Student: The target is an archaeal CRM domain-containing protein.

Target sequence: MIKRYGTDSALEPTLHIGKAGIEGVVEELKIQLKSRKLVKVRFLRTSFIEGDKKELMQKLADLSGSELVQTRGNTAVYSRKG

Starting antibody Fv: VH: QVQLQESGPGLVKPSETLSLTCTVSGFTESEYVDHWVRQAPGKGLEWLGVISYSGSTRYNTPFTSRLTISVDTSKNQFSLKLSSVTAADTAVYYCARFDDDDFEHWGQGTLVTVSS VL: EIVLTQSPDFQSVTPKEKVTITCRASQSIDDELHWYQQKPDQSPKLLIKHADELESGIPSRFSGSGSGTDFTLTINSLEAEDAATYYCQQDFKYPYTFGQGTKLEIK

Predicted structure:
């Protein structure tokens, strides 16, 4: 169950995931989460060939060691664990 | 202006292969996926499958043994082949391209009739 | 596979009335429910994406709501041009599926 943290609706995506898949952005997500509590990621349509939307969004959290805290359409918000 | 046009034979004999091509013009984006959807006369919409411009595919379960979707990016085309057709495959076939800005571009549809 | 069940199958409505069409998913699909309009002899046209986001160029009399399993398409102050068949569609999980359709006509 995704926990709500009262995310700001004006939060803008700073990462996009396309045909290169989620593995291409794992390190950048880790880097951004060092300086930001929340990072919003936009999943482009080509990323969903690799799997179901929810599964891909969770896989990115697992690979980056972060927590998936909100999803909305093709976007997901990640936070540092802890 | 983006346009999609389905082309191929409108009549196919039972047991043969239905073959359609979708030609895309006026599209300049680099990220997209392409879908085939069909609609039997008087019936609802049925998703057949999707292909990315790199050639990766997903097919609806009943069609995995009979359906092939392919791309030719140099011609800005994608294609559908459905083997071993029966009268149940008679439908209007639509092609569609979905881009990164969440716009959908649909062809007008082409009727394919499976009959002797 | 996720089954989408629409209600009603058919509705005859007087112009300027409010119309409500529902879509129920056989399992939770979060907000991954989209609404299409299809007029006779035309391709489907996206109206609402992600349950409640109005597509660019679609009149504001169309709106969507819901999440999880229960979704609603609303047409406020129906116009004659809205006579069409309406489909819900999910892209939460492969294979993607459509509802059976709701045919709307004007009295």
């Amino acid at each position: 169950m995704i926990k709500r943290y009262g995310t700001d609706s004006a939060l803008e995506p700073t990462l996009h995931i396309g045909k290169a898949g989620i593995e291409g952005v794992v390190e950048e997500l880790k880097i951004q989460l060092k300086s930001r509590k929340l990072v919003k990621v936009r999943f482009l349509r080509t990323s969903f060939i690799e799997g179901d939307k929810k599964e891909l969004m969770q896989k990115l959290a697992d690979l980056s060691g972060s927590e998936l805290v909100q999803t909305r359409g093709n976007t997901a918000v990640y936070s540092r664990k802890g | 202006q983006v346009q999609l046009q389905e082309s191929g034979p409108g009549l196919v004999k039972p047991s043969e292969t239905l073959s359609l091509t979708c030609t895309v013009s006026g599209f300049t984006e680099s990220e997209y996926v392409d879908h085939w959807v069909r609609q039997a006369p008087g019936k609802g919409l049925e998703w057949l499958g999707v292909i990315s411009y790199s050639g990766s595919t997903r097919y609806n379960t009943p069609f995995t043994s009979r359906l092939t979707i392919s791309v030719d990016t140099s011609k800005n085309q994608f294609s559908l082949k459905l083997s071993s057709v029966t009268a149940a495959d008679t439908a209007v076939y639509y092609c569609a391209r979905f881009d990164d800005d969440d716009f959908e571009h649909w062809g007008q549809g082409t009727l394919v009739t499976v009959s002797s | 596979e996720i089954v989408l069940t629409q209600s009603p199958d058919f509705q005859s409505v007087t112009p300027k009335e409010k119309v409500t069409i529902t879509c129920r998913a056989s399992q939770s699909i979060d907000d991954e429910l989209h609404w299409y309009q299809q007029k006779p002899d035309q391709s489907p046209k996206l109206l609402i994406k992600h349950a409640d986001e109005l597509e660019s160029g679609i009149p504001s009399r169309f709106s969507g709501s819901g999440s999880g399993t229960d979704f609603t398409l609303t047409i406020n102050s129906l116009e004659a041009e809205d006579a069409a068949t309406y489909y819900c569609q999910q892209d939460f999980k492969y294979p993607y599926t459509f509802g059976q359709g709701t045919k709307l006509e004007i009295k």

All structures and binding changes here come from computational predictions for each variant, not from measurements.

The first trial is H:S52W, numbering each chain sequentially, with H: for heavy, L: for light and no prefix for the target. Would it be preferred over the starting design, our reference?

Tutor: No, the reference is predicted to bind far better. The small H:S52 in CDR-H2 sits against I49 on a target helix. With tryptophan there is no reliable model of the complex, which suggests the large ring has no room.

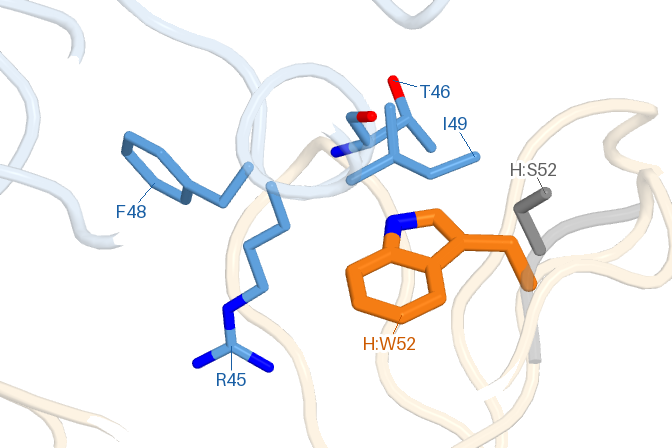
H:S52W near R45, T46, F48 and I49, with the old side chain gray, the new one orange and target residues blue. Dashes in these pictures mark polar contacts in a single prediction; the text counts only contacts that most of the models share.

Student: How would binding shift with H:V33Y + L:D31L?

Tutor: It is predicted to weaken greatly. H:V33 in CDR-H1 nestles against R45, T46 and I49, while L:D31 in CDR-L1 salt-bridges R72 and hydrogen-bonds to the G73 backbone. The variant cannot be placed with confidence. Crowding from tyrosine, the lost charge or both could be responsible.

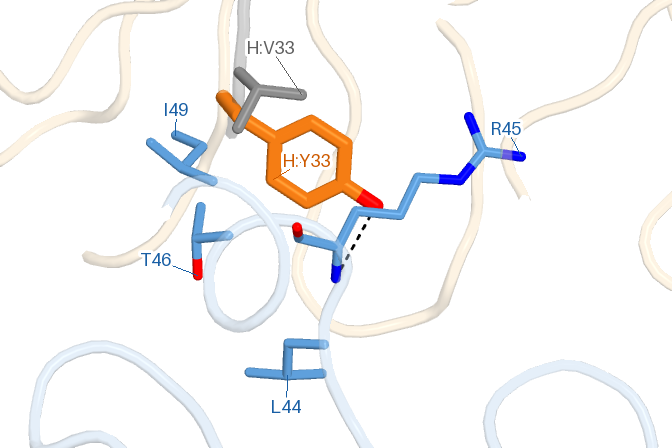
H:V33Y beside L44, R45, T46 and I49.

Student: Does H:E104Q make the antibody bind better?

Tutor: No, predicted binding stays about the same, so the reference stands. Neither glutamate nor glutamine at this CDR-H3 position keeps steady contact with the target here. Elsewhere, a backbone hydrogen bond between L:H50 and R72 disappears at no evident cost.

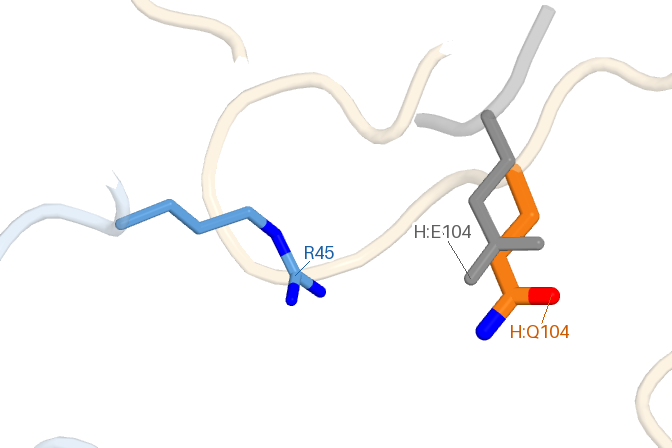
H:E104Q shown with R45.

Student: Is L:Y94F predicted to bind more strongly?

Tutor: No, the prediction is weaker binding. L:Y94 in CDR-L3 hydrogen-bonds to the F48 backbone and uses its own backbone to bond with D52. Phenylalanine keeps the ring but lacks the hydroxyl, so losing the F48 bond is a likely cause, though the variant's pose is uncertain.

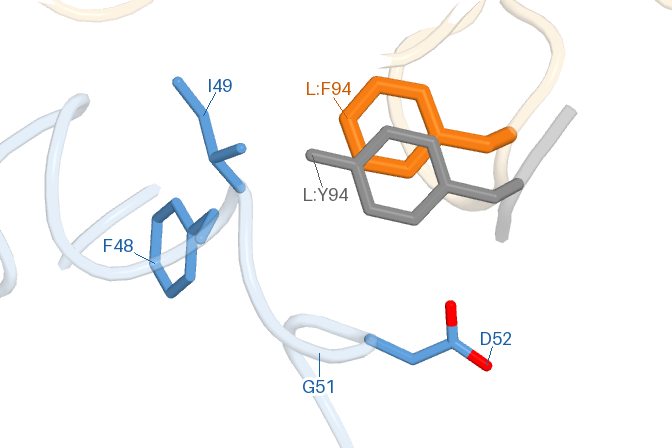
L:Y94F near F48, I49, G51 and D52.

Student: Is H:F98V better, worse or the same as the reference?

Tutor: Far worse, by prediction. H:F98 in CDR-H3 lies against R45, and aromatic rings pair well with arginine's flat, charged end. Valine gives no dependable complex, perhaps because it is too small to supply that surface.

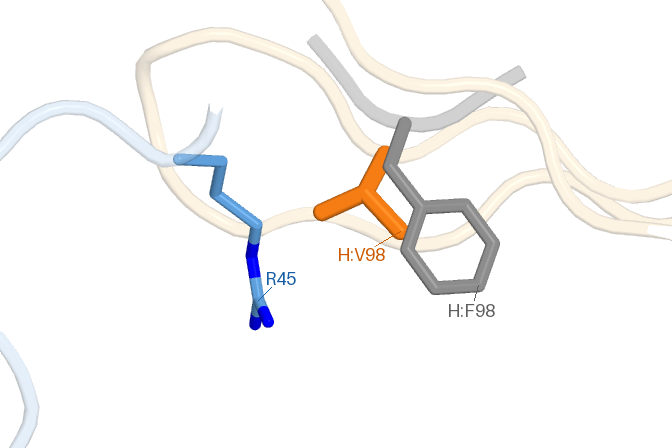
H:F98V beside R45.

Student: Would H:V33Q be preferred over the reference?

Tutor: No, the reference is expected to bind far better. Glutamine is longer and more polar than the valine touching R45, T46 and I49, and its binding mode is unresolved. The spot seems to suit a compact, nonpolar side chain.

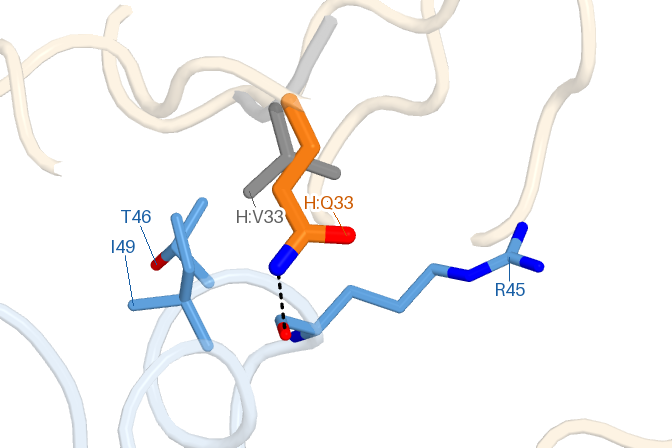
H:V33Q with R45, T46 and I49.

Student: How would binding shift with H:V33H?

Tutor: It would likely weaken sharply, with no trustworthy pose predicted. Histidine, glutamine and tyrosine differ in chemistry but are all larger than valine, so limited space against the helix is the simplest inference.

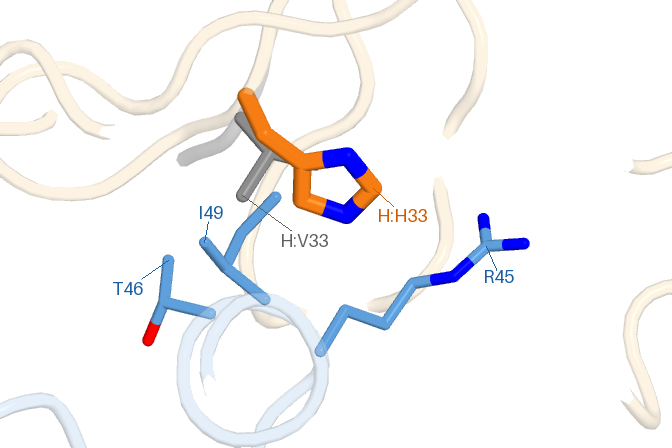
H:V33H with R45, T46 and I49.

Student: Does L:D91N improve binding?

Tutor: No, it is predicted to bind worse. L:D91 in CDR-L3 forms a salt bridge with K53. Asparagine has nearly the same shape but is neutral, so the charge probably matters, although the new contacts cannot be read reliably.

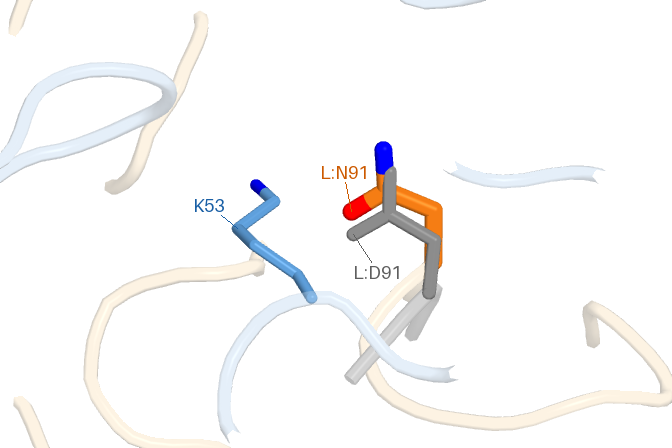
L:D91N next to K53.

Student: Is L:Y94R expected to bind more strongly?

Tutor: No, it is expected to bind more weakly, and its placement is unclear. Arginine can donate hydrogen bonds, but its flexible chain may not reproduce tyrosine's bond to the F48 backbone. Together with phenylalanine, this points to a hydroxyl held on a rigid ring.

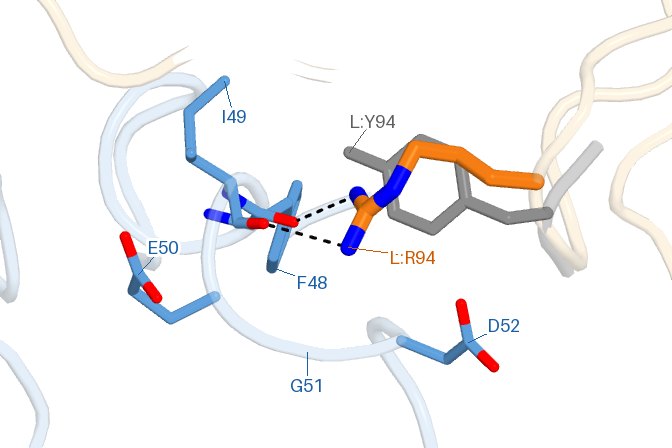
L:Y94R near F48, I49, E50, G51 and D52.

Student: Is H:E31D + L:K93N better, worse or the same?

Tutor: Worse, in the prediction. H:E31 in CDR-H1 touches L44 and hydrogen-bonds to T46, while L:K93 in CDR-L3 rests against D52. Both replacements are shorter, and asparagine also removes a positive charge beside an acid. No convincing structure emerges, and neither substitution can be singled out.

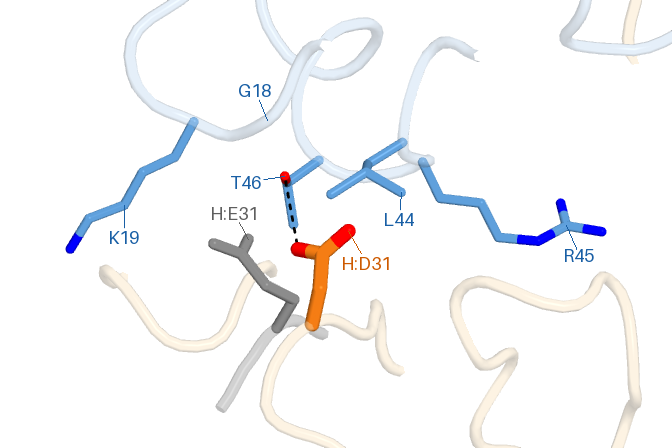
H:E31D among G18, K19, L44, R45 and T46.

Student: Would H:F98L be preferred for engaging the target?

Tutor: No, modelled binding is far better for the reference. Leucine is bigger than valine and still hydrophobic, yet it too leaves the complex unresolved. The contact with R45 apparently depends on phenylalanine's flat aromatic face.

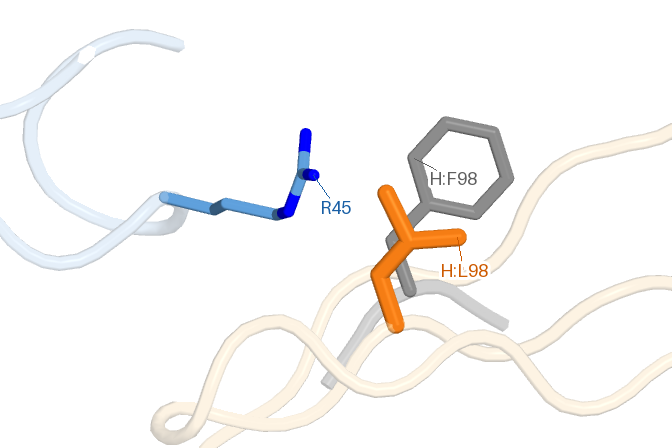
H:F98L beside R45.

Student: How would binding shift with H:D100I + L:D30S?

Tutor: It is expected to fall steeply. H:D100 in CDR-H3 contacts L44 and makes a backbone hydrogen bond to R42, and L:D30 in CDR-L1 salt-bridges K54. Removing two acids facing a basic surface plausibly hurts, but the new arrangement is uncertain and their effects cannot be separated.

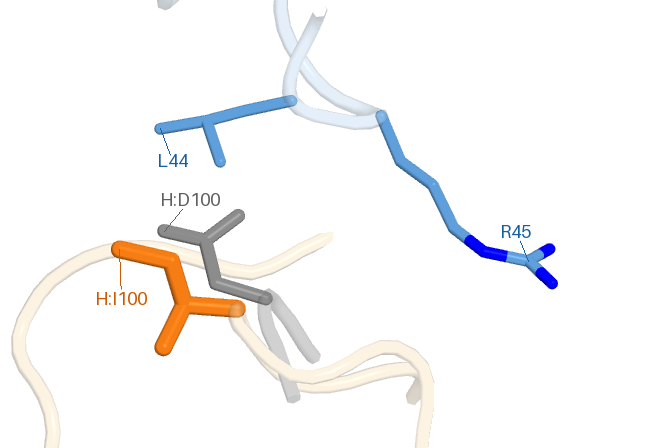
H:D100I near L44 and R45.

Student: Does H:V50F make it bind better?

Tutor: No, predicted binding is far worse. H:V50 in CDR-H2 touches I49, and phenylalanine yields no credible pose. As at H:52, a large ring probably crowds the helix.

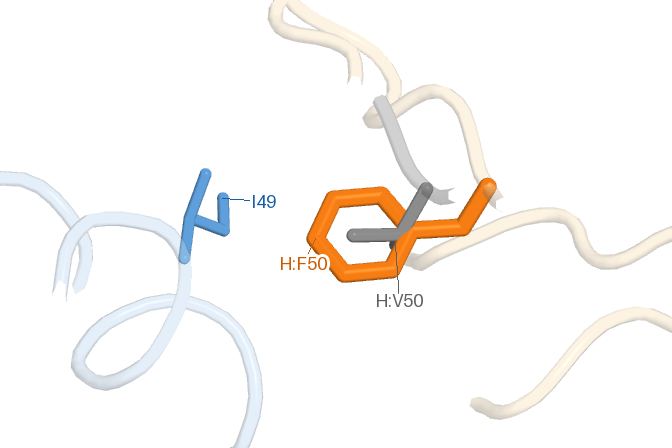
H:V50F next to I49.

Student: Is H:R58T + H:D99W predicted to bind more strongly?

Tutor: No, it is predicted to bind much more weakly. H:R58 in CDR-H2 hydrogen-bonds to the I49 backbone, and the backbone of H:D99 in CDR-H3 bonds with R45. Threonine may fall short, or tryptophan may distort its loop. With paired changes and no reliable structure, either remains possible.

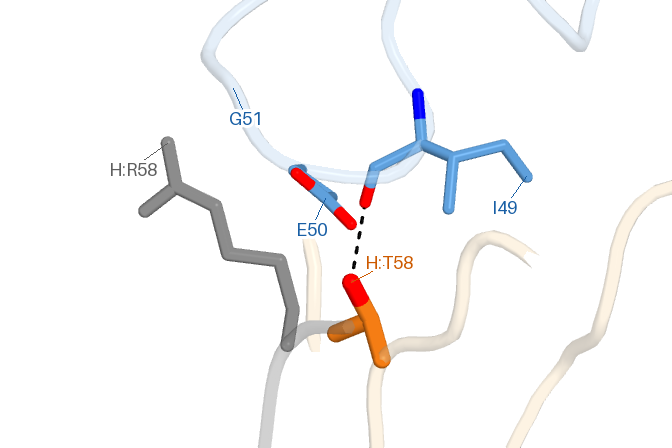
H:R58T near I49, E50 and G51.

Student: Is L:F92D better, worse or the same as the reference?

Tutor: Better, by prediction, and it becomes the reference. L:F92 in CDR-L3 leans on K54, whereas L:D92 makes a backbone-to-backbone hydrogen bond with K53. That bond does not involve the side chain, so aspartate may help indirectly, by letting the loop settle or by adding negative charge near the lysines.

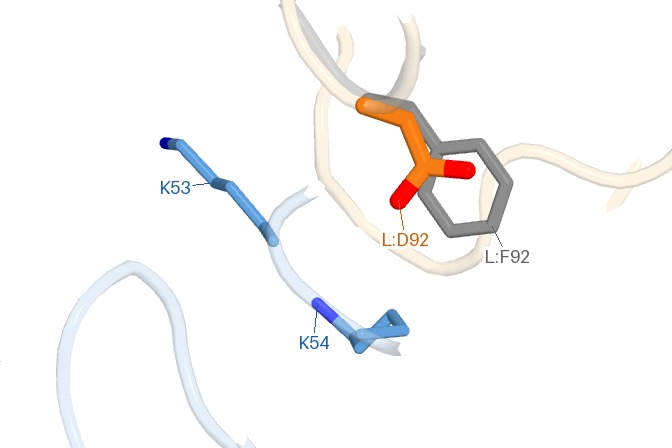
L:F92D with K53 and K54.

Student: Would adding L:E32N be preferred over this new reference?

Tutor: Yes, it is predicted to bind far better, and it is carried forward. L:E32 in CDR-L1 lies against K53 and salt-bridges both K53 and K54. Asparagine stays against K53 and trades those bridges for a hydrogen bond to it. Elsewhere, H:D102 gains a backbone hydrogen bond to R45, and L:K93 gains a salt bridge with E55. Perhaps the shorter, neutral side chain fits better among the surrounding light-chain acids and lets the interface adjust.

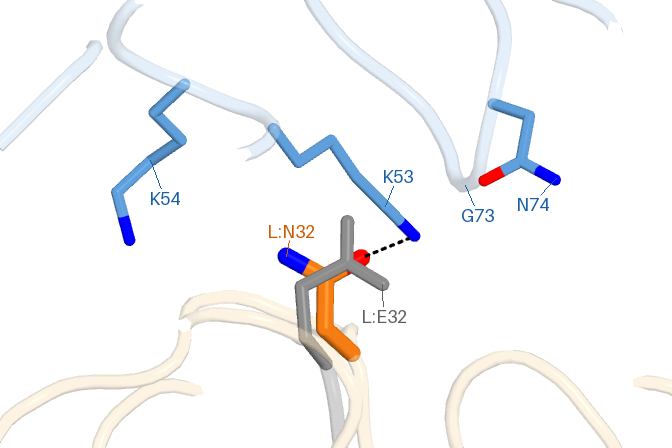
L:E32N near K53, K54, G73 and N74.

Student: How would binding shift with H:Y53Q + H:D102E?

Tutor: It is predicted to strengthen, and both substitutions join the reference. H:Y53 in CDR-H2 rests against K19 and T46, while glutamine only grazes K19. In CDR-H3, H:D102 salt-bridges R42 and R45. The longer glutamate keeps the R42 bridge and the backbone bond to R45, but loses the R45 bridge.

Meanwhile, H:E31 gains contact with G18, K19 and T46, as H:V33 loses R45 and both H:V50 and H:S56 lose I49. Removing the ring may let H:E31 move closer, but the mixed contact changes do not clearly explain the gain, and neither substitution earns the credit alone.

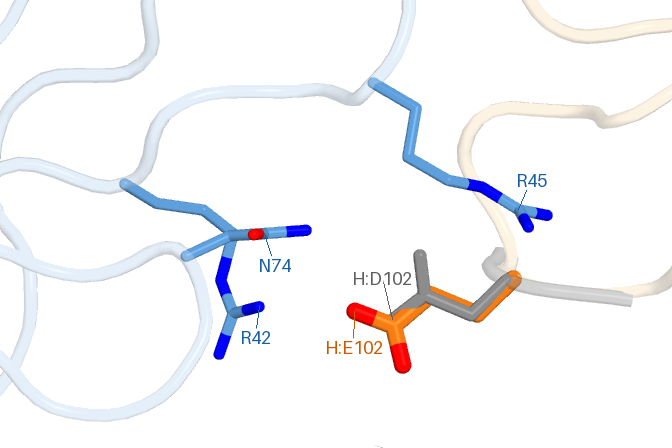
H:D102E with R42, R45 and N74.

Student: Which design is best overall?

Tutor: The one carrying L:F92D + L:E32N + H:Y53Q + H:D102E. It is predicted to bind far better than the start, with a confidently modelled interface.

Final sequence: VH: QVQLQESGPGLVKPSETLSLTCTVSGFTESEYVDHWVRQAPGKGLEWLGVISQSGSTRYNTPFTSRLTISVDTSKNQFSLKLSSVTAADTAVYYCARFDDDEFEHWGQGTLVTVSS VL: EIVLTQSPDFQSVTPKEKVTITCRASQSIDDNLHWYQQKPDQSPKLLIKHADELESGIPSRFSGSGSGTDFTLTINSLEAEDAATYYCQQDDKYPYTFGQGTKLEIK

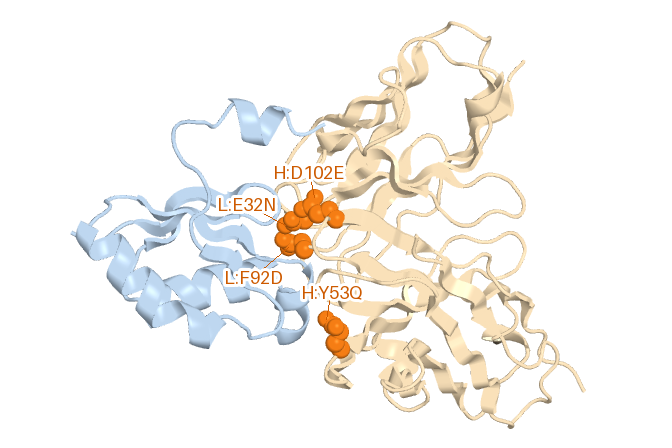
The whole final complex, with the target pale blue, the binder pale orange and side chains that differ from the start as orange spheres.

Student: What does this target want from a binder?

Tutor: The predictions favor acids facing its basic residues. In the final model, H:E102 pairs with R42, H:E104 with R45, L:D91 with K53 and L:D30 with K54, while L:D31, L:D52 and L:E53 engage R72. Placement matters, though: aspartate is preferred to phenylalanine at L:92, but neutral asparagine is preferred to glutamate at L:32.

Around the helix from R45 to I49, they favor small side chains at H:33, H:50 and H:52, phenylalanine at H:98 against R45, and tyrosine at L:94 reaching the F48 backbone. H:E31, H:R58 and L:K93 add polar contacts, although they, like H:Q53 and H:E102, are assessed only in paired substitutions.

The predictions argue against adding bulk beside that helix, swapping the H:98 ring for an aliphatic side chain, removing the L:94 hydroxyl or neutralizing L:D91.